# Substitutions in an antibody Fv against a Streptomyces monooxygenase

Target, an antibiotic biosynthesis monooxygenase from Streptomyces (possibly one domain of it): MTGDHRVLTLMWEARAPEGRGPDLLEWTRTRATELPDGPSAPLRTELFQAPQDRVLCLTWWRPEDGPDLPELPEPPPELITRAVHRWRFESVEVLAGT

Starting Fv: VH: EVQLQQSGPELVKPGASVKMSCKASGYTFTGKAMHWVKQKPGQGLEWIGYIISGFGSIKYNEKFKGKATLTSDKSSSTAYMELSSLTSEDSAVYYCARLGFFDYWGQGTLVTVSA VL: DIVMTQSPATLSVTPGDRVSLSCRASQSISTSLHWYRQKSHESPRLLIKYATTLMSGIPSRFSGSGSGSDFTLSINSVEPEDVGVYYCQNNYGLSYTFGSGTKLEIK

Folding the sequences together gives this model.
Amino acid sequence: MTGDHRVLTLMWEARAPEGRGPDLLEWTRTRATELPDGPSAPLRTELFQAPQDRVLCLTWWRPEDGPDLPELPEPPPELITRAVHRWRFESVEVLAGT
Amino acid sequence: EVQLQQSGPELVKPGASVKMSCKASGYTFTGKAMHWVKQKPGQGLEWIGYIISGFGSIKYNEKFKGKATLTSDKSSSTAYMELSSLTSEDSAVYYCARLGFFDYWGQGTLVTVSA
Amino acid sequence: DIVMTQSPATLSVTPGDRVSLSCRASQSISTSLHWYRQKSHESPRLLIKYATTLMSGIPSRFSGSGSGSDFTLSINSVEPEDVGVYYCQNNYGLSYTFGSGTKLEIK
Repeated sequence: MTGDHRVLTLMWEARAPEGRGPDLLEWTRTRATELPDGPSAPLRTELFQAPQDRVLCLTWWRPEDGPDLPELPEPPPELITRAVHRWRFESVEVLAGT
Repeated sequence: EVQLQQSGPELVKPGASVKMSCKASGYTFTGKAMHWVKQKPGQGLEWIGYIISGFGSIKYNEKFKGKATLTSDKSSSTAYMELSSLTSEDSAVYYCARLGFFDYWGQGTLVTVSA
Repeated sequence: DIVMTQSPATLSVTPGDRVSLSCRASQSISTSLHWYRQKSHESPRLLIKYATTLMSGIPSRFSGSGSGSDFTLSINSVEPEDVGVYYCQNNYGLSYTFGSGTKLEIK
């Protein structure tokens, strides 16, 4: 059961040109809200921003949702300084907080 | 099943305003973009703008800034568009459509501006 | 603004014909291109999203291809119900523009 029920996480991370981080975030927000809804929706979607005009979007998925998970598209080239970093992770353990 | 139900046709005078509605059902309204699109009789489609209820995101086509005002009501899952200072150029069918690839469309609201 | 150019403006065909409708963007839009059909007195209906993804409930005779600035909608055997105006639309970035449409008619 452990391997068959592990949550999958898609990482999508991009960096905008200097001062364009807010534009990239708005673009990313719009595309993230266009992921499937209802039974096909991700378990969770979360957007982050960081210094140097970076945006991160994480989506969490049930194991049975794979292997062809929906992904965010590539941003317009003018909104990024390099290719989007994309990685797929399996959750191995959740450590409780205080 | 996703449905977008728009308010009925409007016959209005030049200089007036009109507010139309688009009631969504069959999905979680909050967090999804609602777009508005204009189609003049016998002509193509023109994007007006979008609103994302719950995130406070609103964007307009520059051509419609000052003409269109987008709002929404989360409790009724309804998006609204108000058109102000109406002229004959505003006579059209106005559609609401969901998401940036417009997977579902309302039936359209006909606005006729006539003296 | 990204200008979407569709050709031909009108296409008259016989049932069973294979047809291709062209959509060209004024700049690269990657695969951010969507196709709609609007039948007389109806709202537009999404056929294909992101250039190639056929929507649920759309017959398999419809397909999309292309990336960058040149895109094609193909119908491998036209049926009488396929009459209508076909629009392409981009959502590249946060501006949204439509082509002028291709009217498909049956002879």

The site centres on a target helix carrying Glu26, Arg29, Thr30, Arg31, Thr33 and Glu34, with Asp37 in the following loop and a proline-rich stretch nearby. The heavy chain meets the helix and loop, while light CDR-L3 reaches Glu26, Arg31, Pro76 and Pro77.

Numbering is sequential along each chain. Antibody residues are labelled heavy or light, and all others belong to the target. Each mutant is built on the incumbent, the best design so far, and compared with it. All structures and binding changes are computed, not measured.

## Light N91F

Light Asn91, in CDR-L3, only grazes Arg31 and Glu34. Under N91F, predicted affinity for the target goes down sharply, and the mutant cannot be placed reliably. A phenyl ring may be too bulky beside these charged residues.

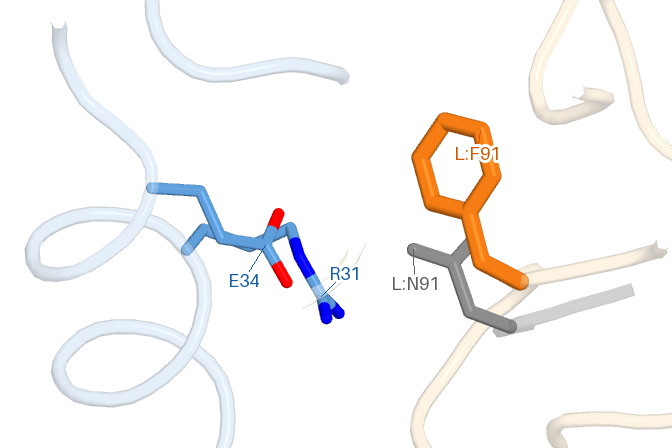
Light N91F near Arg31 and Glu34, with the old side chain gray, the new one orange and target residues blue. The close-ups each come from a single predicted structure, whose polar contacts are dashed; a bond that most other predictions lack is treated as absent in the text.

## Heavy F101L + light Y92K

Heavy Phe101, in CDR-H3, rests on Glu34, and light Tyr92 lies against Pro76 and Pro77. With both replaced, predicted binding weakens greatly. No dependable structure emerges. Aromatic rings pack well on proline and on glutamate's methylenes, so either loss could matter.

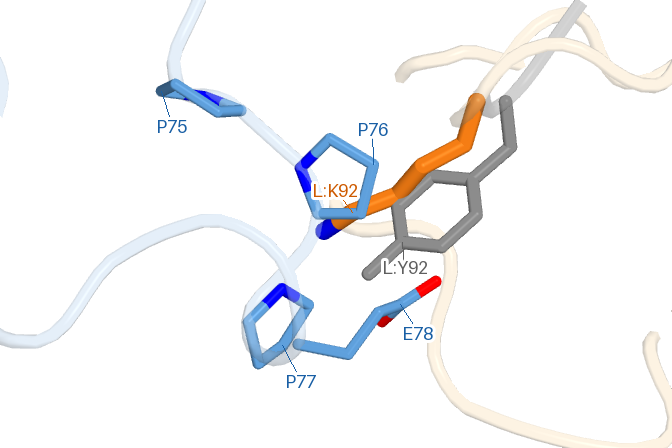
Light Y92K beside Pro75, Pro76, Pro77 and Glu78.

## Light G93Q

Light Gly93 hydrogen-bonds to Arg31 through its backbone. With G93Q, the modelled complex seems far more loosely bound, and its arrangement is uncertain. The loop may need glycine's flexibility or lack room for a side chain.

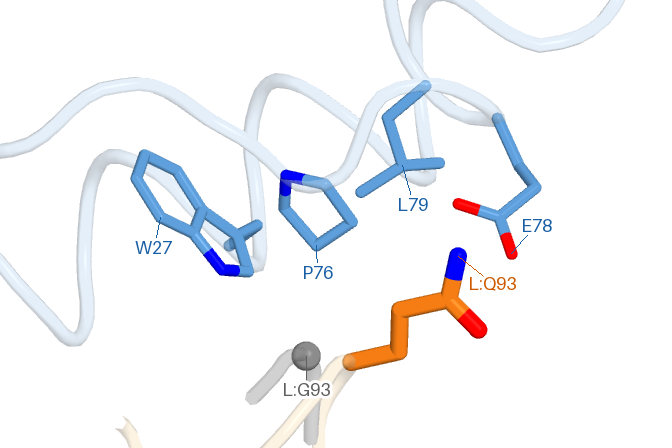
Light G93Q near Trp27, Pro76, Glu78 and Leu79.

## Heavy I52W

Heavy Ile52, in CDR-H2, just brushes Thr30. In the event of I52W, affinity is expected to decrease steeply. The prediction settles on no convincing pose, perhaps because an indole is too large this close to the helix.

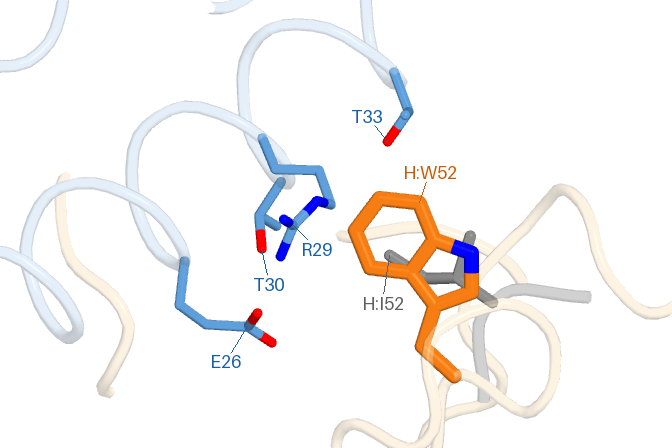
Heavy I52W facing Glu26, Arg29, Thr30 and Thr33.

## Light Q27K + S95T

Neither light Gln27, in CDR-L1, nor light Ser95, in CDR-L3, keeps hold of the target. Should the binder carry Q27K + S95T, its predicted affinity will rise greatly. This mutant becomes the incumbent.

Light Lys27 forms a salt bridge with Glu78. Light Thr95 makes no lasting contact, but its neighbours gain some: the backbones of light Asn91 and light Tyr92 hydrogen-bond to Arg31 and Trp27 respectively, and light Leu94 meets Asp23. The new charge pair, a better-seated CDR-L3, or both could be responsible.

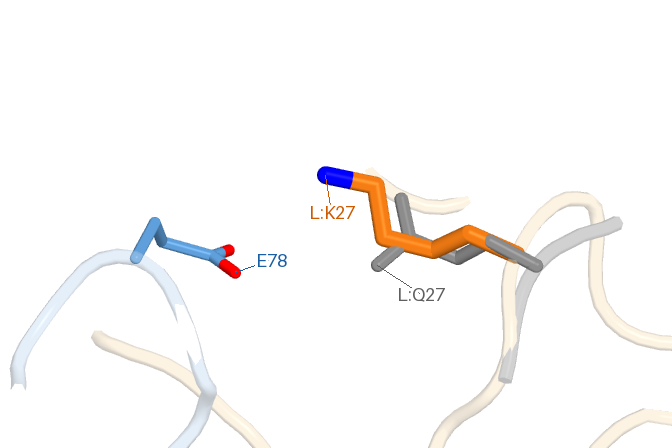
Light Q27K next to Glu78.

## Light K27Q + T52S

Light Lys27 pairs with Glu78, while light Thr52, in CDR-L2, has no regular partner. Under K27Q + T52S, predicted affinity holds about steady, and the incumbent stays.

Neither new residue engages the target. Since the salt bridge disappears at little cost, light Thr95 may account for more of the earlier gain, although T52S keeps this from being a clean test.

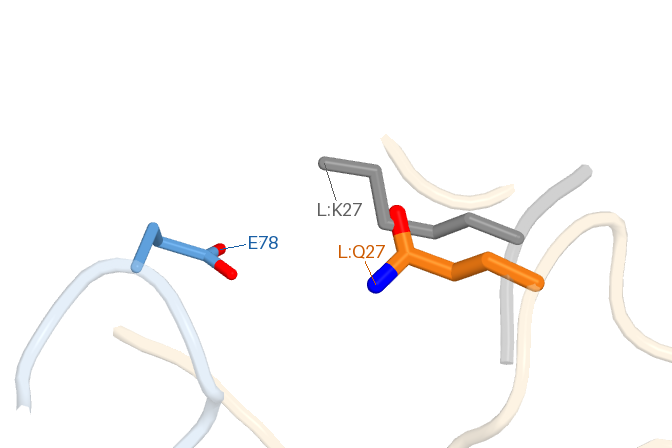
Light K27Q next to Glu78.

## Heavy R98S + light L94M

Heavy Arg98, in CDR-H3, forms a salt bridge with Asp37, and light Leu94 sits against Asp23 and Trp27. With R98S + L94M, computed binding holds roughly steady, so neither is kept.

Heavy Ser98 loses Asp37, but heavy Lys32 takes over the salt bridge, which may compensate. Light Met94, also hydrophobic, covers the same patch and Glu26. Heavy Tyr50 and heavy Ser57 give up their hydrogen bonds to Glu26.

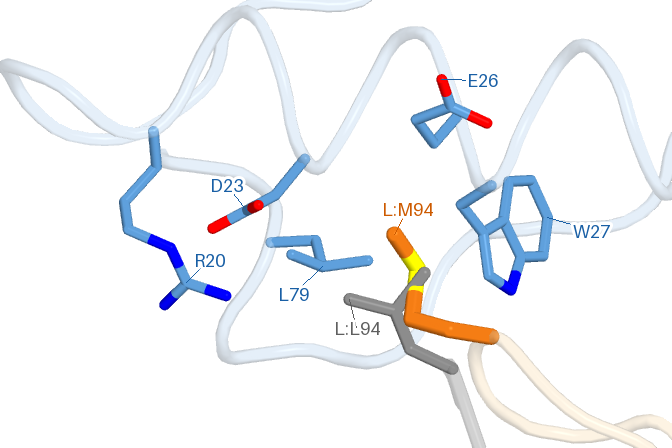
Light L94M among Arg20, Asp23, Glu26, Trp27 and Leu79.

## Heavy K32F + light L94H

Heavy Lys32, in CDR-H1, hydrogen-bonds to the backbone of Thr33, and light Leu94 covers Asp23 and Trp27. With K32F + L94H, the predicted complex seems much more loosely bound and has no trustworthy pose. Phenylalanine's side chain cannot donate that bond, and histidine is more polar than leucine. Either could be the cause.

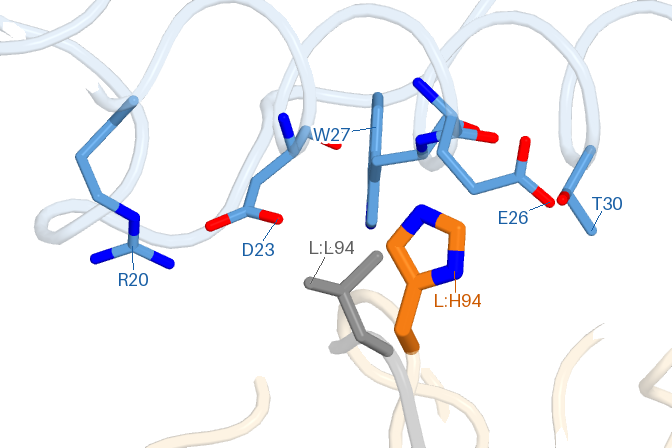
Light L94H, laid onto the incumbent's pose, near Asp23, Glu26, Trp27 and Thr30.

## Heavy Y27V + G100E

Heavy Tyr27, in CDR-H1, skims Asp37, and the backbone of heavy Gly100, in CDR-H3, hydrogen-bonds to Glu34. In the event of Y27V + G100E, predicted affinity will probably decrease.

Heavy Val27 remains marginal. Heavy Glu100 gains a salt bridge with Arg31 and presses on Thr30 and Glu34, but the backbone bond goes, as do those from heavy Tyr50 to Thr30 and light Tyr92 to Trp27. An added acid beside Glu34 may cost more than it earns, though Y27V could contribute.

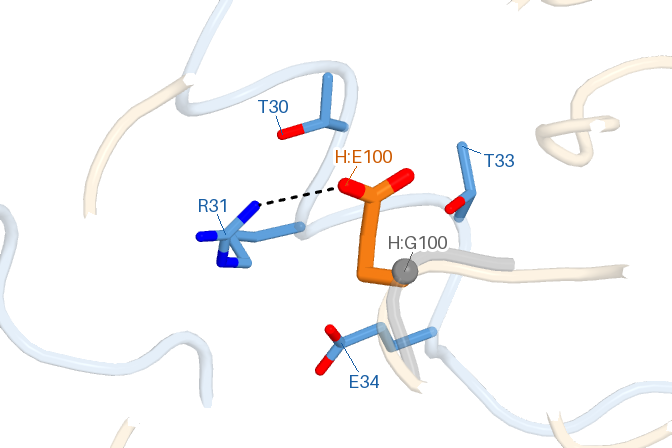
Heavy G100E among Thr30, Arg31, Thr33 and Glu34.

## Heavy S57Y + light L94A

Heavy Ser57, in CDR-H2, hydrogen-bonds to Glu26, while light Leu94 contacts Asp23 and Trp27. Should the binder carry S57Y + L94A, its expected affinity will fall steeply. No reliable complex is found. Tyrosine may crowd the helix, alanine may leave Trp27 uncovered, or both.

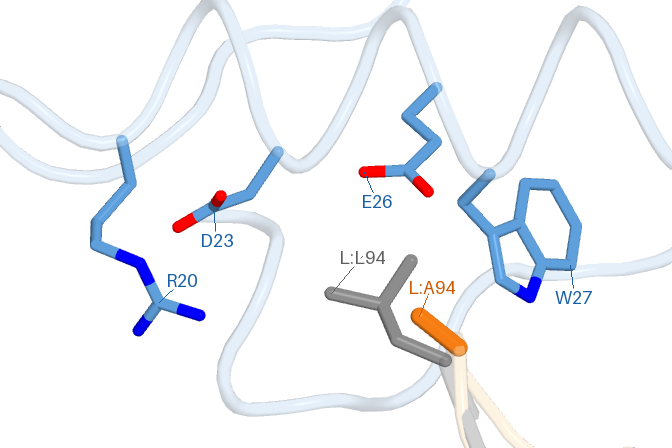
Light L94A near Arg20, Asp23, Glu26 and Trp27.

## Heavy A33P

Heavy Ala33, in CDR-H1, makes no persistent contact. Under A33P, modelled affinity is essentially unchanged, and the incumbent remains.

Heavy Pro33 rests on Thr33 and heavy Lys32 pairs with Asp37. However, heavy Tyr50 loses its hydrogen bond to Thr30, and heavy Leu99 shifts from Glu34 to Thr33. Gains and losses appear to cancel.

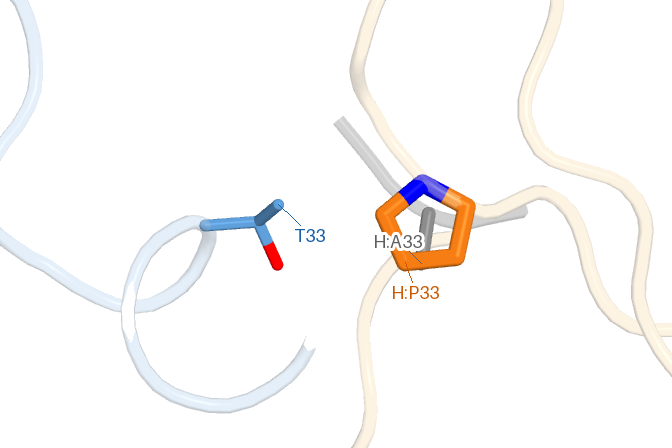
Heavy A33P beside Thr33.

## Heavy I52Y + R98H

In the incumbent, heavy Ile52 leans on Arg29 and heavy Arg98 pairs with Asp37. With I52Y + R98H, predicted binding weakens.

Heavy Tyr52 reaches both Arg29 and Thr33, while heavy His98 leaves Asp37 to heavy Lys32. That handover was tolerated in the R98S mutant, and tryptophan fared badly at heavy 52, so suspicion falls on the tyrosine's bulk, although this pair cannot prove it.

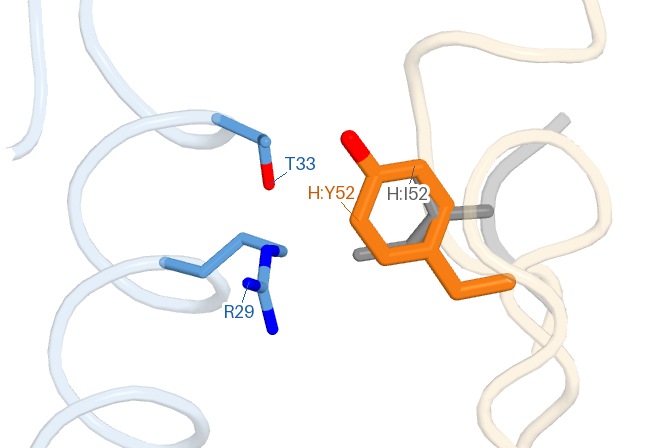
Heavy I52Y against Arg29 and Thr33.

## Heavy S57D

The hydroxyl of heavy Ser57 bonds to Glu26. With S57D, the computed complex seems far more loosely bound.

Heavy Asp57 trades that bond for a salt bridge with Arg29. Heavy Ile52 loses Arg29, and light Leu94 moves from Asp23 to Glu26. Repulsion between the new carboxylate and Glu26 plausibly outweighs the salt bridge.

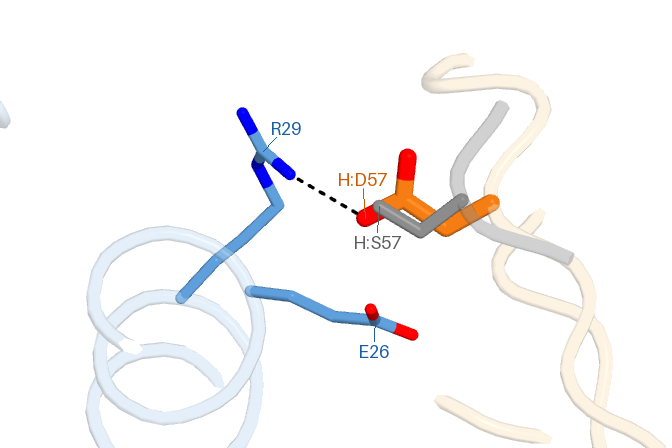
Heavy S57D near Glu26 and Arg29.

## Heavy F101L + light Y92G

Heavy Phe101 lies on Glu34. Light Tyr92 covers Pro76 and bonds to Trp27 through its backbone. In the event of F101L + Y92G, affinity is predicted to decrease.

Both replacements only graze their former partners, and heavy Arg98 and heavy Ile52 lose Asp37 and Arg29 respectively. Lost aromatic packing is again a likely reason, but the two positions have not been separated.

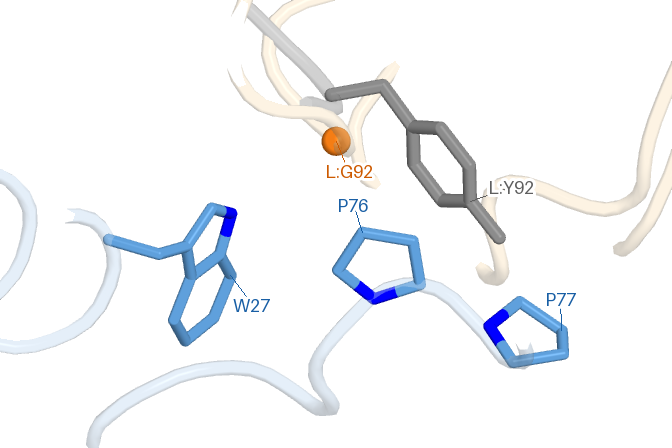
Light Y92G near Trp27, Pro76 and Pro77.

## Heavy G31A + S57N

Heavy Gly31, in CDR-H1, scarcely reaches Thr33, and heavy Ser57 bonds to Glu26. Should the binder carry G31A + S57N, its predicted affinity will hold about steady. The incumbent is retained.

Heavy Ala31 stays peripheral, and heavy Asn57 gives up the Glu26 bond to lie against Arg29. Asparagine is close to aspartate in size, which suggests that charge, more than the missing bond, was the trouble with S57D.

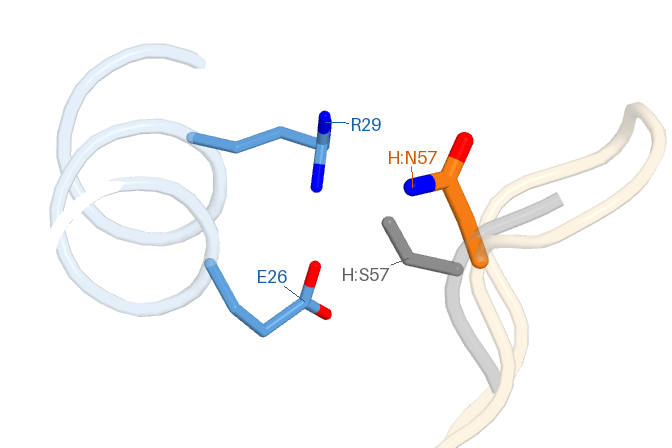
Heavy S57N near Glu26 and Arg29.

## Heavy G31R

Heavy Gly31 sits at the rim, just within reach of Thr33. Under G31R, computed affinity changes little, and the substitution is dropped.

Heavy Arg31 hardly engages the target either, so it probably points into solvent. New contacts elsewhere, including heavy Lys32 with Asp37 and light Tyr50 with Glu34, bring no evident benefit.

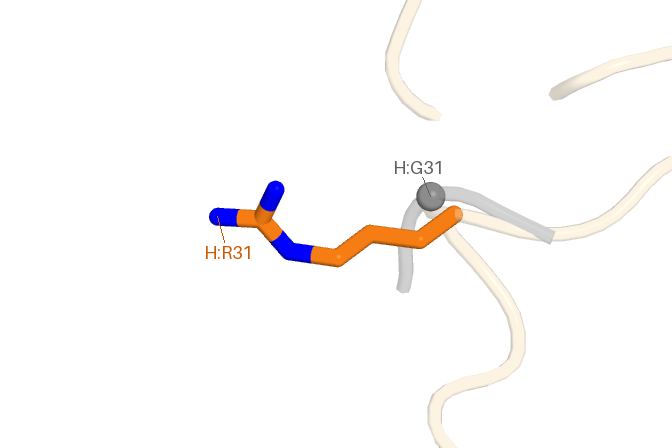
Close-up of heavy G31R, with no target residue near enough to be drawn.

## Heavy L99N

Heavy Leu99, in CDR-H3, packs against Glu34. With L99N, predicted binding improves, and this mutant becomes the incumbent.

Heavy Asn99 packs against the same residue, so the contacts do not explain the gain. A polar amide may simply suit the carboxylate's surroundings better than leucine does.

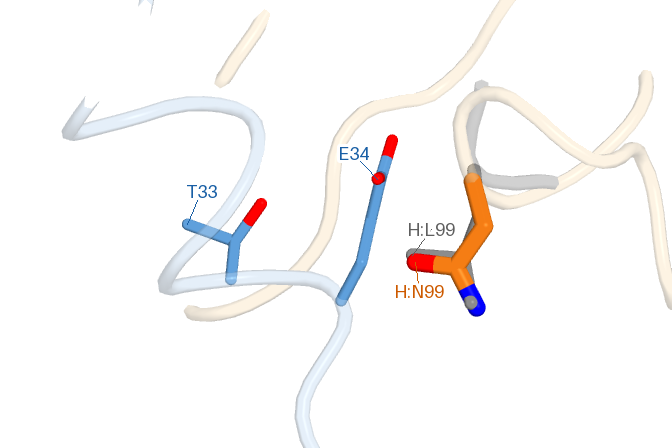
Heavy L99N beside Thr33 and Glu34.

## The final design

The best design carries light Q27K + S95T and heavy L99N. It is predicted to bind far better than the starting Fv, with a confidently modelled interface.

Final Fv: VH: EVQLQQSGPELVKPGASVKMSCKASGYTFTGKAMHWVKQKPGQGLEWIGYIISGFGSIKYNEKFKGKATLTSDKSSSTAYMELSSLTSEDSAVYYCARNGFFDYWGQGTLVTVSA VL: DIVMTQSPATLSVTPGDRVSLSCRASKSISTSLHWYRQKSHESPRLLIKYATTLMSGIPSRFSGSGSGSDFTLSINSVEPEDVGVYYCQNNYGLTYTFGSGTKLEIK

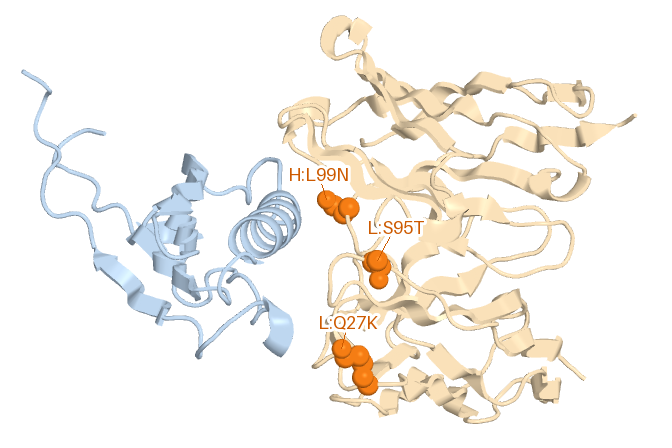
The whole final complex, with the target pale blue, the binder pale orange and side chains that differ from the start as orange spheres.

## What this target wants

Along the helix, the predictions favor heavy Tyr50 hydrogen-bonding to Glu26 and Thr30, heavy Ile52 and heavy Phe55 against Arg29, and a small, neutral, polar residue at heavy 57. Around Glu34, they favor asparagine at heavy 99 and, less certainly, glycine at heavy 100 and an aromatic at heavy 101. Heavy Lys32 holds the backbone of Thr33 and Leu35, and Asp37 can pair with either it or heavy Arg98.

In CDR-L3, they favor light Asn91 and light Tyr96 bonding to Arg31, an aromatic at light 92 over Pro76, glycine at light 93, and leucine or methionine at light 94 against Trp27. Light Lys27 and light Thr95 help as a pair, though the salt bridge to Glu78 looks dispensable.

The predictions argue against bulky rings at heavy 52 and light 91, glutamine at light 93, and an acid at heavy 57 or, probably, heavy 100. On this helix, where acids and arginines sit side by side, a new salt bridge does not guarantee better predicted binding.